Antibody variants against a DUF3764 domain

A glutamate on a helical stretch of the target sits among arginine, lysine and histidine side chains of the starting antibody. The target is a DUF3764 domain-containing protein from a Gammaproteobacteria bacterium, and the binder is an Fv with a heavy chain (HC) and a light chain (LC). All structures and binding changes here are computed predictions, not laboratory measurements.

Target sequence: MTKVIVRVEVEDVEHWKRGFVTHAELFLKQAVTLVYWGVGEENKLAACFETTDIDAFMEVMASPDTAEAMADDGIIEESVEVYVADTIFDPNS

Starting design: VH: QVQLVQSGAEVKKPGSSVKVSCKASGGTLTGKYVHWVRQAPGQGLEWIGRIDRKKGKANYNQKFKGRATITADKSTSTAYMELSSLRSEDTAVYYCARILGYFTQALQYWGQGTLVTVSS VL: QIQLTQSPSSLSASVGDRVTITCSASSSSSRFYWYQQKPGKAPKAWIYYVSFLQSGVPSRFSGSGSGTDYTLTISSLQPEDFATYYCQQKGSNSRTFGGGTKVEIK

Predicted complex (target, then binder):
């Protein structure tokens, strides 16, 4: 189980939400078992994905289909940040 | 398959300026940024700057001290890099480059390069 | 103001050798990339986010590192791998390349 944190900026949060829900087939290919998003100020978003196959996750994320989806959803091209957590510290476990 | 096509090689005298163009061909790229990178003969890669070709805003490597000017023409989907006050050490191949996907941020598409020779 | 120091600047190796190239950054970032360049050609994106291979890159290539120290490894060098490899680190509004490592046939 690997966690991947993704931060992005978008042109319009409501437009992004409408587009995001249309990409379920991509998430199936990424072996994603959980995803939740935080929506911050100034059109900044962050997500935590859980995947059982980090290589499949990254391969789908790097694909042309995902690039088209991100562009259609109004993600700002060079705002994307990715952090792959290979070690998890839970202070409340 | 999308290609980045650059203008042809140029020979310039010291103190003059050069302007290199870069245009996408064979398809559509969805991103906004065009990057410029140069490589002197036998040397490494050096990032010059980038432009948001929709908004026209550019960012530069400080090394170029305002000598570089990066612009874009929205109507022709063409980006330009101009280098002024040329010196012999500006002799290099100049590349334009763009990312493929928003996720990786790697410069995946590169132009064929434009050789600029500065000689007295 | 990121600075990248690549080493070695060149190396000679034989087909089948294990090759390791290093890149030291002046500051830490996971936005770290490798490019392959052959003579007379534009660079090719090779490894992104430290360790992930671009599509079409053979599995004999790997990337690793954390903090300020990063490596590219070729587990068993092949004839098509003789090239110059560049590291790159991405800042918010900028990019910096390392000096390059030329891998030559012995």
């Amino acid at each position: 189980m690997t966690k991947v944190i993704v931060r992005v900026e978008v042109e319009d949060v409501e437009h992004w939400k409408r587009g995001f829900v249309t990409h379920a087939e991509l998430f199936l290919k990424q072996a994603v078992t959980l995803v939740y998003w935080g929506v911050g100020e100034e059109n900044k978003l962050a997500a935590c994905f859980e995947t059982t196959d980090i290589d499949a996750f990254m391969e789908v994320m790097a694909s042309p289909d995902t690039a088209e989806a991100m562009a259609d959803d109004g993600i700002i091209e060079e705002s994307v940040e990715v952090y792959v957590a290979d070690t998890i510290f839970d202070p409340n476990s | 398959q999308v290609q980045l096509v650059q203008s042809g090689a140029e020979v310039k005298k010291p103190g003059s300026s050069v302007k290199v163009s870069c245009k996408a061909s064979g398809g559509t790229l969805t991103g906004k940024y065009v990057h410029w990178v140069r490589q002197a003969p036998g040397q490494g890669l050096e990032w010059i700057g980038r432009i948001d070709r929709k908004k026209g805003k550019a960012n530069y490597n400080q090394k170029f001290k305002g000598r570089a000017t990066i612009t874009a023409d929205k109507s022709t989907s063409t980006a330009y890099m101009e280098l002024s006050s040329l010196r012999s050490e500006d002799t290099a191949v100049y590349y334009c480059a763009r990312i493929l996907g928003y996720f990786t941020q790697a410069l995946q598409y590169w132009g064929q390069g434009t050789l600029v020779t500065v000689s007295s | 103001q990121i600075q990248l120091t690549q080493s070695p600047s060149s190396l000679s190796a034989s087909v089948g050798d294990r090759v390791t190239i290093t890149c030291s950054a002046s500051s830490s970032s996971s936005r770290f990339y490798w490019y392959q360049q052959k003579p007379g050609k534009a660079p090719k994106a090779w490894i992104y986010y430290v360790s992930f291979l671009q599509s079409g890159v053979p599995s004999r290539f790997s990337g690793s590192g954390s903090g300020t120290d990063y490596t590219l490894t070729i587990s068993s060098l092949q004839p098509e791998d003789f090239a110059t490899y560049y590291c790159q680190q991405k800042g918010s509004n900028s990019r910096t390349f390392g000096g390059g490592t030329k891998v030559e046939i012995k």

Numbering runs sequentially along each chain rather than by an antibody scheme, and binder residues carry the label HC or LC. The glutamate is target Glu78, which forms salt bridges with HC Arg50, LC Lys90 and LC Arg95 and a hydrogen bond with HC His35. Nearby, the binder's aromatic rings rest on target helices and on a strand running through Val82.

The first variant is HC I99L, in CDR-H3, where the isoleucine lies against target Glu77. The verdict on I99L is improved predicted binding. Leucine keeps that contact, while LC Lys90 loses its salt bridge to target Glu78, so the contacts do not explain the gain. The replacement is carried forward.

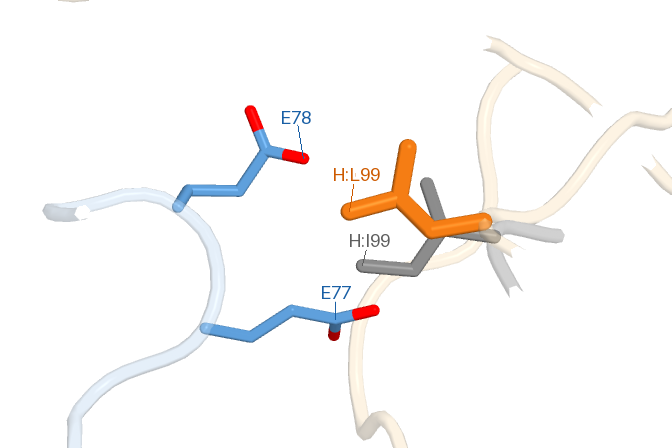
HC I99L beside target Glu77 and Glu78, with the old side chain gray, the new one orange and target residues blue. In every panel, a dashed line is a polar contact in that particular model; the description keeps to bonds found in a majority of the models.

In HC Y102F/LC F52V, the original tyrosine touches target Met70, Ala71 and Ile75 through Glu77, and the original phenylalanine covers target Ile54, Met58 and Val84. This variant behaves as a weaker predicted binder than the best design so far. HC Phe102 keeps the tyrosine's partners, but LC Val52 reaches only Met58. Lost hydrophobic coverage is a likely cause, though neither replacement is tested alone.

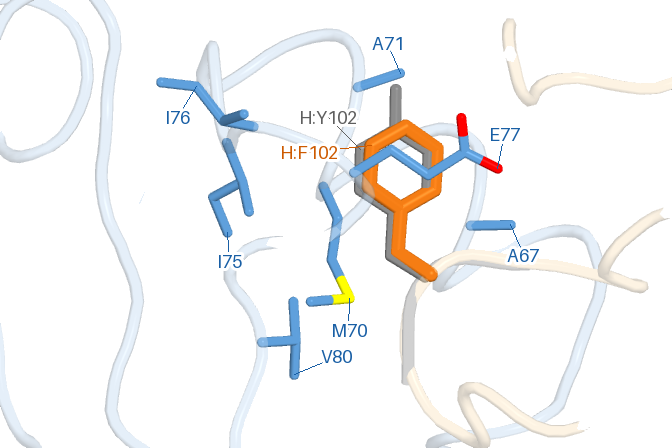
HC Y102F with target Met70, Ala71, Ile75, Ile76 and Glu77.

HC L99Y/LC F52W changes the leucine beside target Glu77 and the phenylalanine on that same hydrophobic patch. As a result, predicted affinity decreases sharply. The complex cannot be modelled with confidence. Both side chains grow, so crowding at either site is plausible.

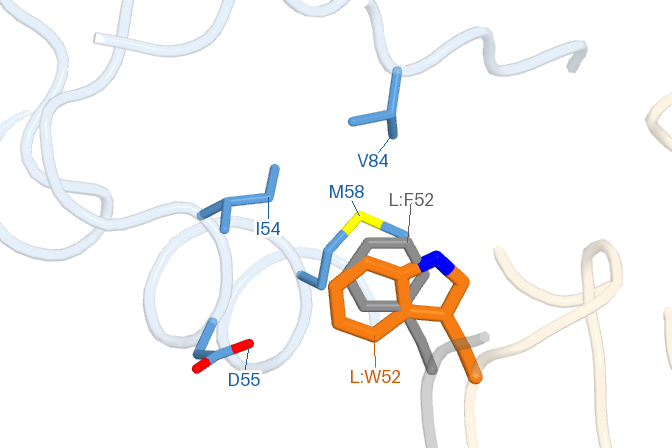
LC F52W with target Ile54, Asp55, Met58 and Val84.

HC Y33K/LC R31Y replaces a tyrosine lying against target Glu77 and Glu78 and an arginine salt-bridged to target Glu81. The verdict on the pair is reduced predicted binding. No reliable bound arrangement emerges, leaving the cause open.

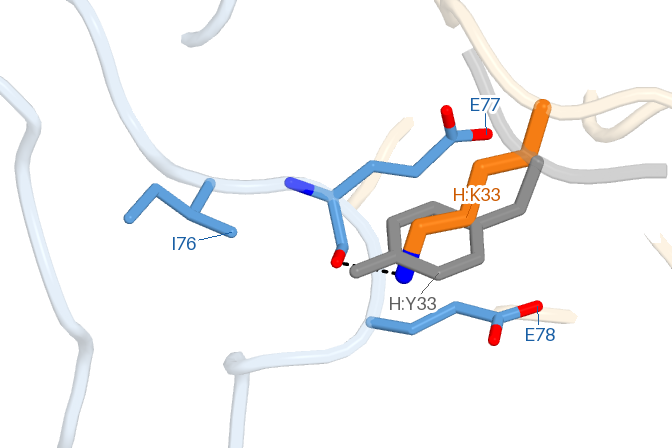
HC Y33K with target Ile76, Glu77 and Glu78.

HC Y102N puts a small amide in place of the CDR-H3 ring that meets target Met70, Ala71 and their neighbours. In the prediction, it behaves much like the best design so far. Asparagine shifts to target Ala62 and Ala67 and hydrogen-bonds to the Ala62 backbone, while HC Lys32 gains a salt bridge to target Glu11. These gains may offset the lost packing, some of it at HC Phe103. The tyrosine stays.

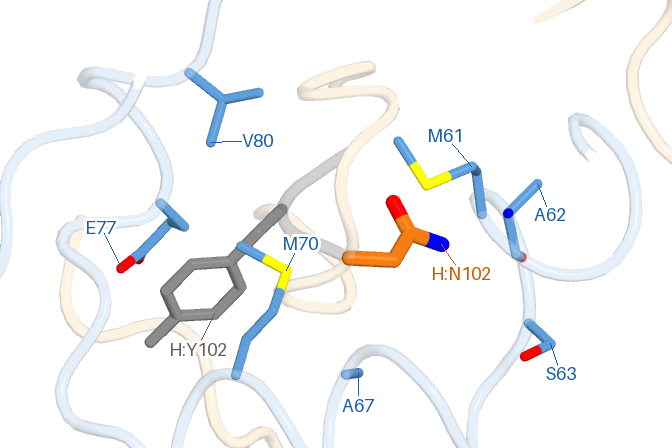
HC Y102N with target Ala62, Ala67, Met70 and Glu77.

HC G31Y/LC R31W alters a glycine that only grazes target Glu77 and the arginine paired with target Glu81. As a result, expected affinity decreases. The modelled placement is too uncertain to read contacts from, though either large ring might be hard to accommodate.

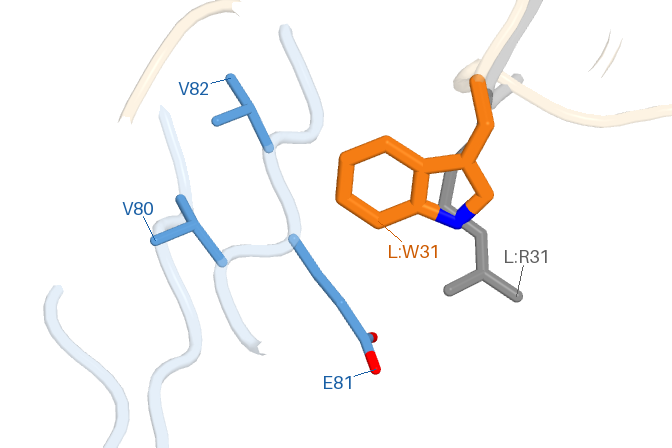
LC R31W with target Val80, Glu81 and Val82.

HC Y33K/F103L replaces the tyrosine over target Glu77 and Glu78, along with the CDR-H3 phenylalanine nestled against target Met58, Met61 and Val82. The verdict is greatly reduced predicted binding. There is no trustworthy structure to inspect. Losing aromatic packing in both regions could account for the drop, but their shares cannot be separated.

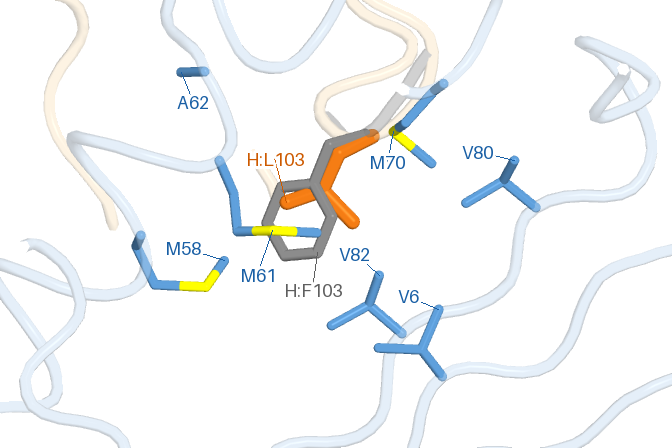
HC F103L with target Met58, Met61, Val82 and neighbouring residues.

In HC K54R/Q105L, the original lysine forms a salt bridge with target Glu11, while the glutamine hydrogen-bonds to the target Glu77 backbone and touches Val80. The variant is predicted to bind about as well as the best design so far and is not kept. Arginine hardly reaches Glu11, and leucine settles against target Glu78. New contacts elsewhere, including HC Thr30 on target Ala71, may compensate for the lost polar bonds.

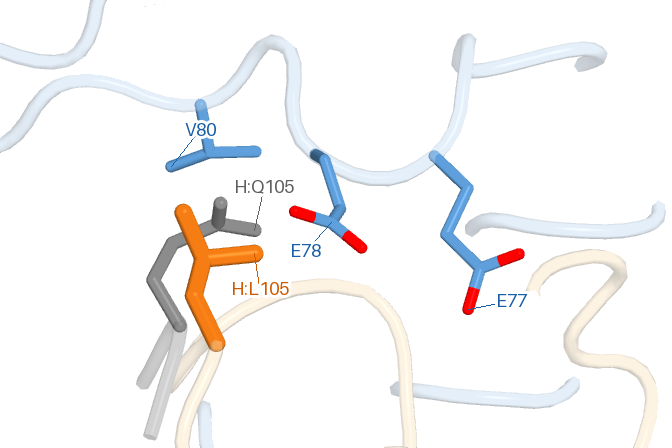
HC Q105L with target Glu77, Glu78 and Val80.

LC S30N lengthens a CDR-L1 serine that just brushes target Val82 and Tyr83. Predicted affinity holds. Asparagine rests against Tyr83, a contact that seems to add little, and the serine is retained.

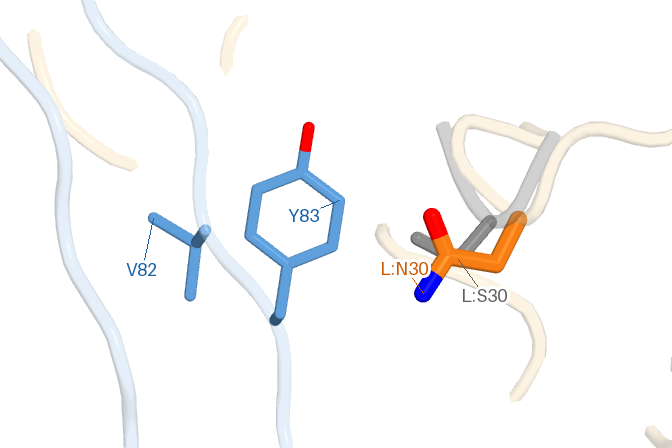
LC S30N with target Val82 and Tyr83.

LC Y49K replaces the CDR-L2 tyrosine lying on target Val82. The verdict on Y49K is reduced predicted binding. Lysine loses that contact and only skims target Val80, and nearby LC Phe52 slips off target Ile54. A flexible, charged side chain probably covers the nonpolar valine less well than a ring does.

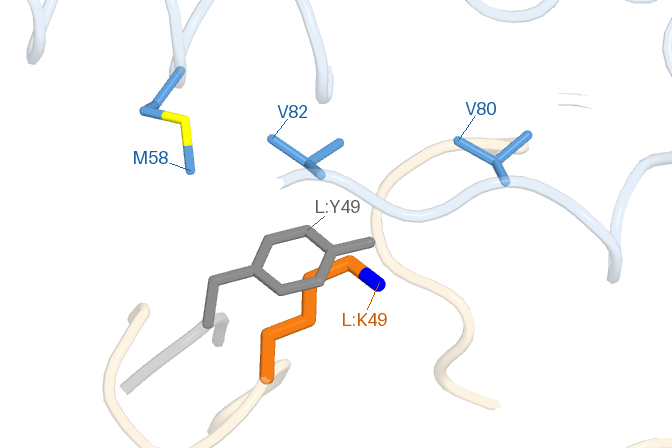
LC Y49K with target Met58, Val80 and Val82.

LC R31Q exchanges the CDR-L1 arginine, salt-bridged to target Glu81, for a neutral amide. This variant behaves as a greatly improved binder in the prediction and becomes the best design so far. Glutamine gives up the salt bridge but still lies against Glu81, and it hydrogen-bonds to the backbone of target Val82. Exposed salt bridges often contribute little because water competes for both charges, so a shorter side chain that meets the strand's backbone may be the better fit.

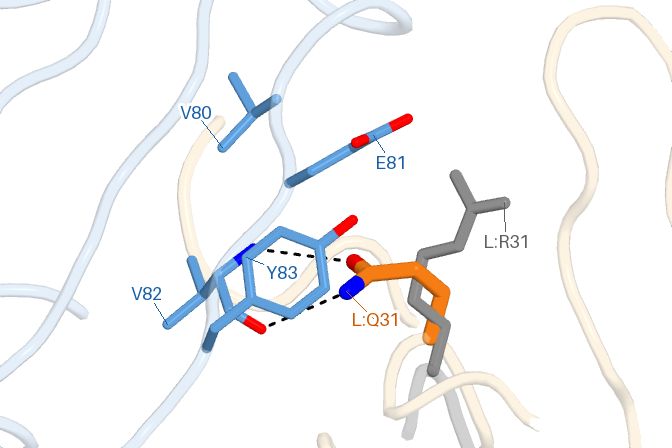
LC R31Q with target Val80, Glu81, Val82 and Tyr83.

HC K32D/L100A changes a CDR-H1 lysine whose backbone hydrogen-bonds to target Glu77 and a CDR-H3 leucine with no lasting target contact. As a result, predicted affinity increases, and both replacements are carried forward. Aspartate keeps the backbone bond, and alanine makes no consistent contact either. The contacts therefore offer no explanation, and neither replacement can be credited alone.

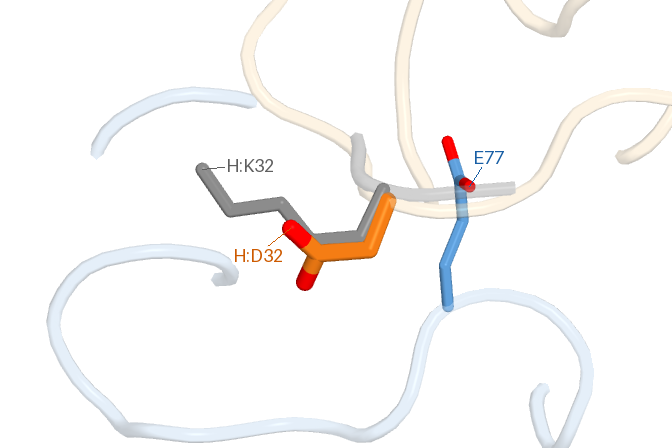
HC K32D with target Glu77.

LC S30M replaces the serine, which in the current design hydrogen-bonds to the backbone of target Val82. The verdict is essentially unchanged predicted binding. Methionine lies across target Tyr83 and Val84, apparently trading the bond for packing of similar worth. The serine stays.

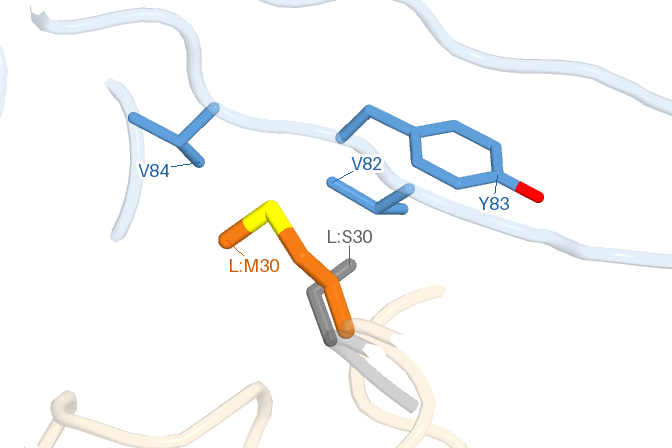
LC S30M with target Val82, Tyr83 and Val84.

HC T30N alters a CDR-H1 threonine in marginal contact with target Ala67 and Ala71. It behaves as a predicted equivalent of the best design so far and is not adopted. Asparagine sits more firmly against Ala71, which seems to matter little at this edge of the interface.

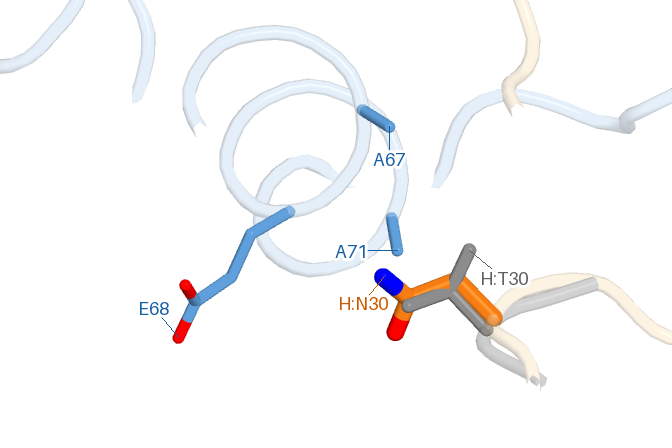
HC T30N with target Ala67, Glu68 and Ala71.

HC D32N removes the charge from the aspartate whose backbone bonds to target Glu77. Expected affinity holds, and the aspartate remains. Asparagine makes the same backbone bond, suggesting that a negative charge is not required here.

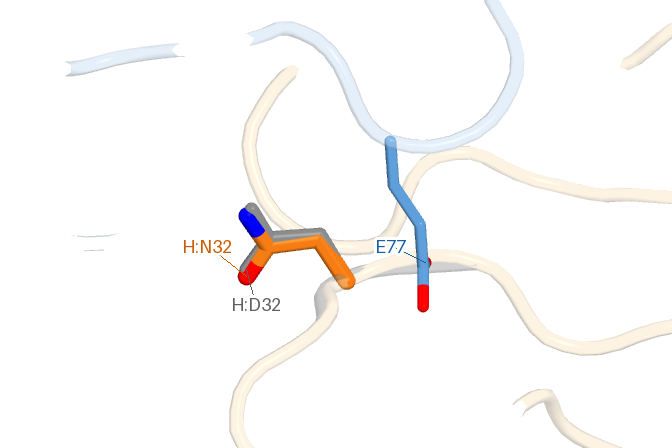
HC D32N with target Glu77.

HC Y33G/LC Y49R replaces the tyrosine spanning target Ile76, Glu77 and Glu78 and the tyrosine on target Val82. The verdict is greatly reduced predicted binding. Glycine keeps the backbone bond to Glu77 but none of the ring's packing, while arginine still touches Val82. HC Asp32 and LC Ser30 also lose their hydrogen bonds to the target, so the pair may unsettle both chains.

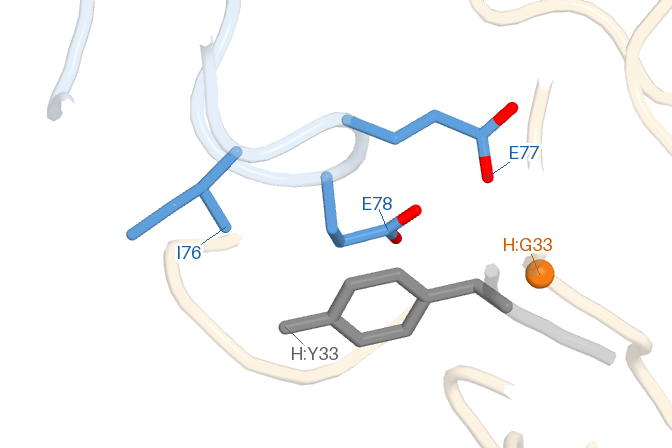
HC Y33G with target Ile76, Glu77 and Glu78.

The best design overall carries HC K32D/I99L/L100A and LC R31Q. It is predicted to bind far better than the start, and its interface is modelled with confidence.

Final design: VH: QVQLVQSGAEVKKPGSSVKVSCKASGGTLTGDYVHWVRQAPGQGLEWIGRIDRKKGKANYNQKFKGRATITADKSTSTAYMELSSLRSEDTAVYYCARLAGYFTQALQYWGQGTLVTVSS VL: QIQLTQSPSSLSASVGDRVTITCSASSSSSQFYWYQQKPGKAPKAWIYYVSFLQSGVPSRFSGSGSGTDYTLTISSLQPEDFATYYCQQKGSNSRTFGGGTKVEIK

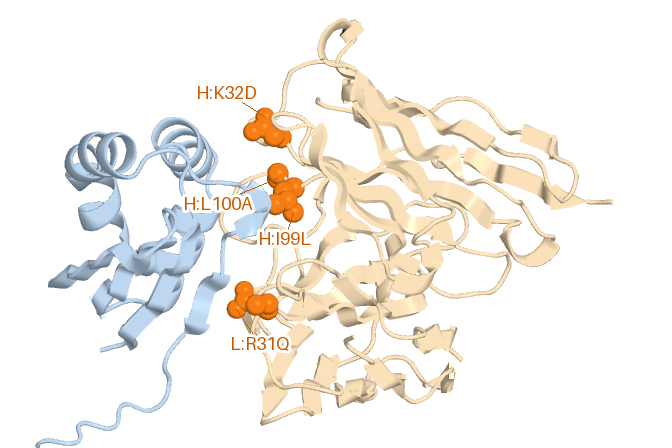
The whole final complex, with the target pale blue, the binder pale orange and side chains that differ from the start as orange spheres.

The predictions favor a binder that surrounds target Glu78 with HC His35, HC Arg50 and LC Arg95 and offers HC Lys54 and Lys55 to target Glu11, though of these only HC Lys54 is varied. Target Glu77 is held by the backbone at HC 32 and 33, with leucine preferred to isoleucine at HC 99. Aspartate or asparagine serves at HC 32, alongside alanine at HC 100. At the target strand, the clearest preference is for glutamine at LC 31, bonding to the Val82 backbone.

The predictions also favor keeping the rings of HC Tyr33, HC Phe103, LC Tyr49 and LC Phe52, the last three covering the hydrophobic surface around target Met58 and Val82. Only LC Tyr49 is tested alone. They disfavor a positive charge at LC 49 and, on the weaker evidence of paired replacements, removal of the other rings or bulkier aromatics at HC 31, HC 99, LC 31 and LC 52. HC 30, HC 102 and LC 30 tolerate the replacements tried singly, but new contacts there bring no predicted gain.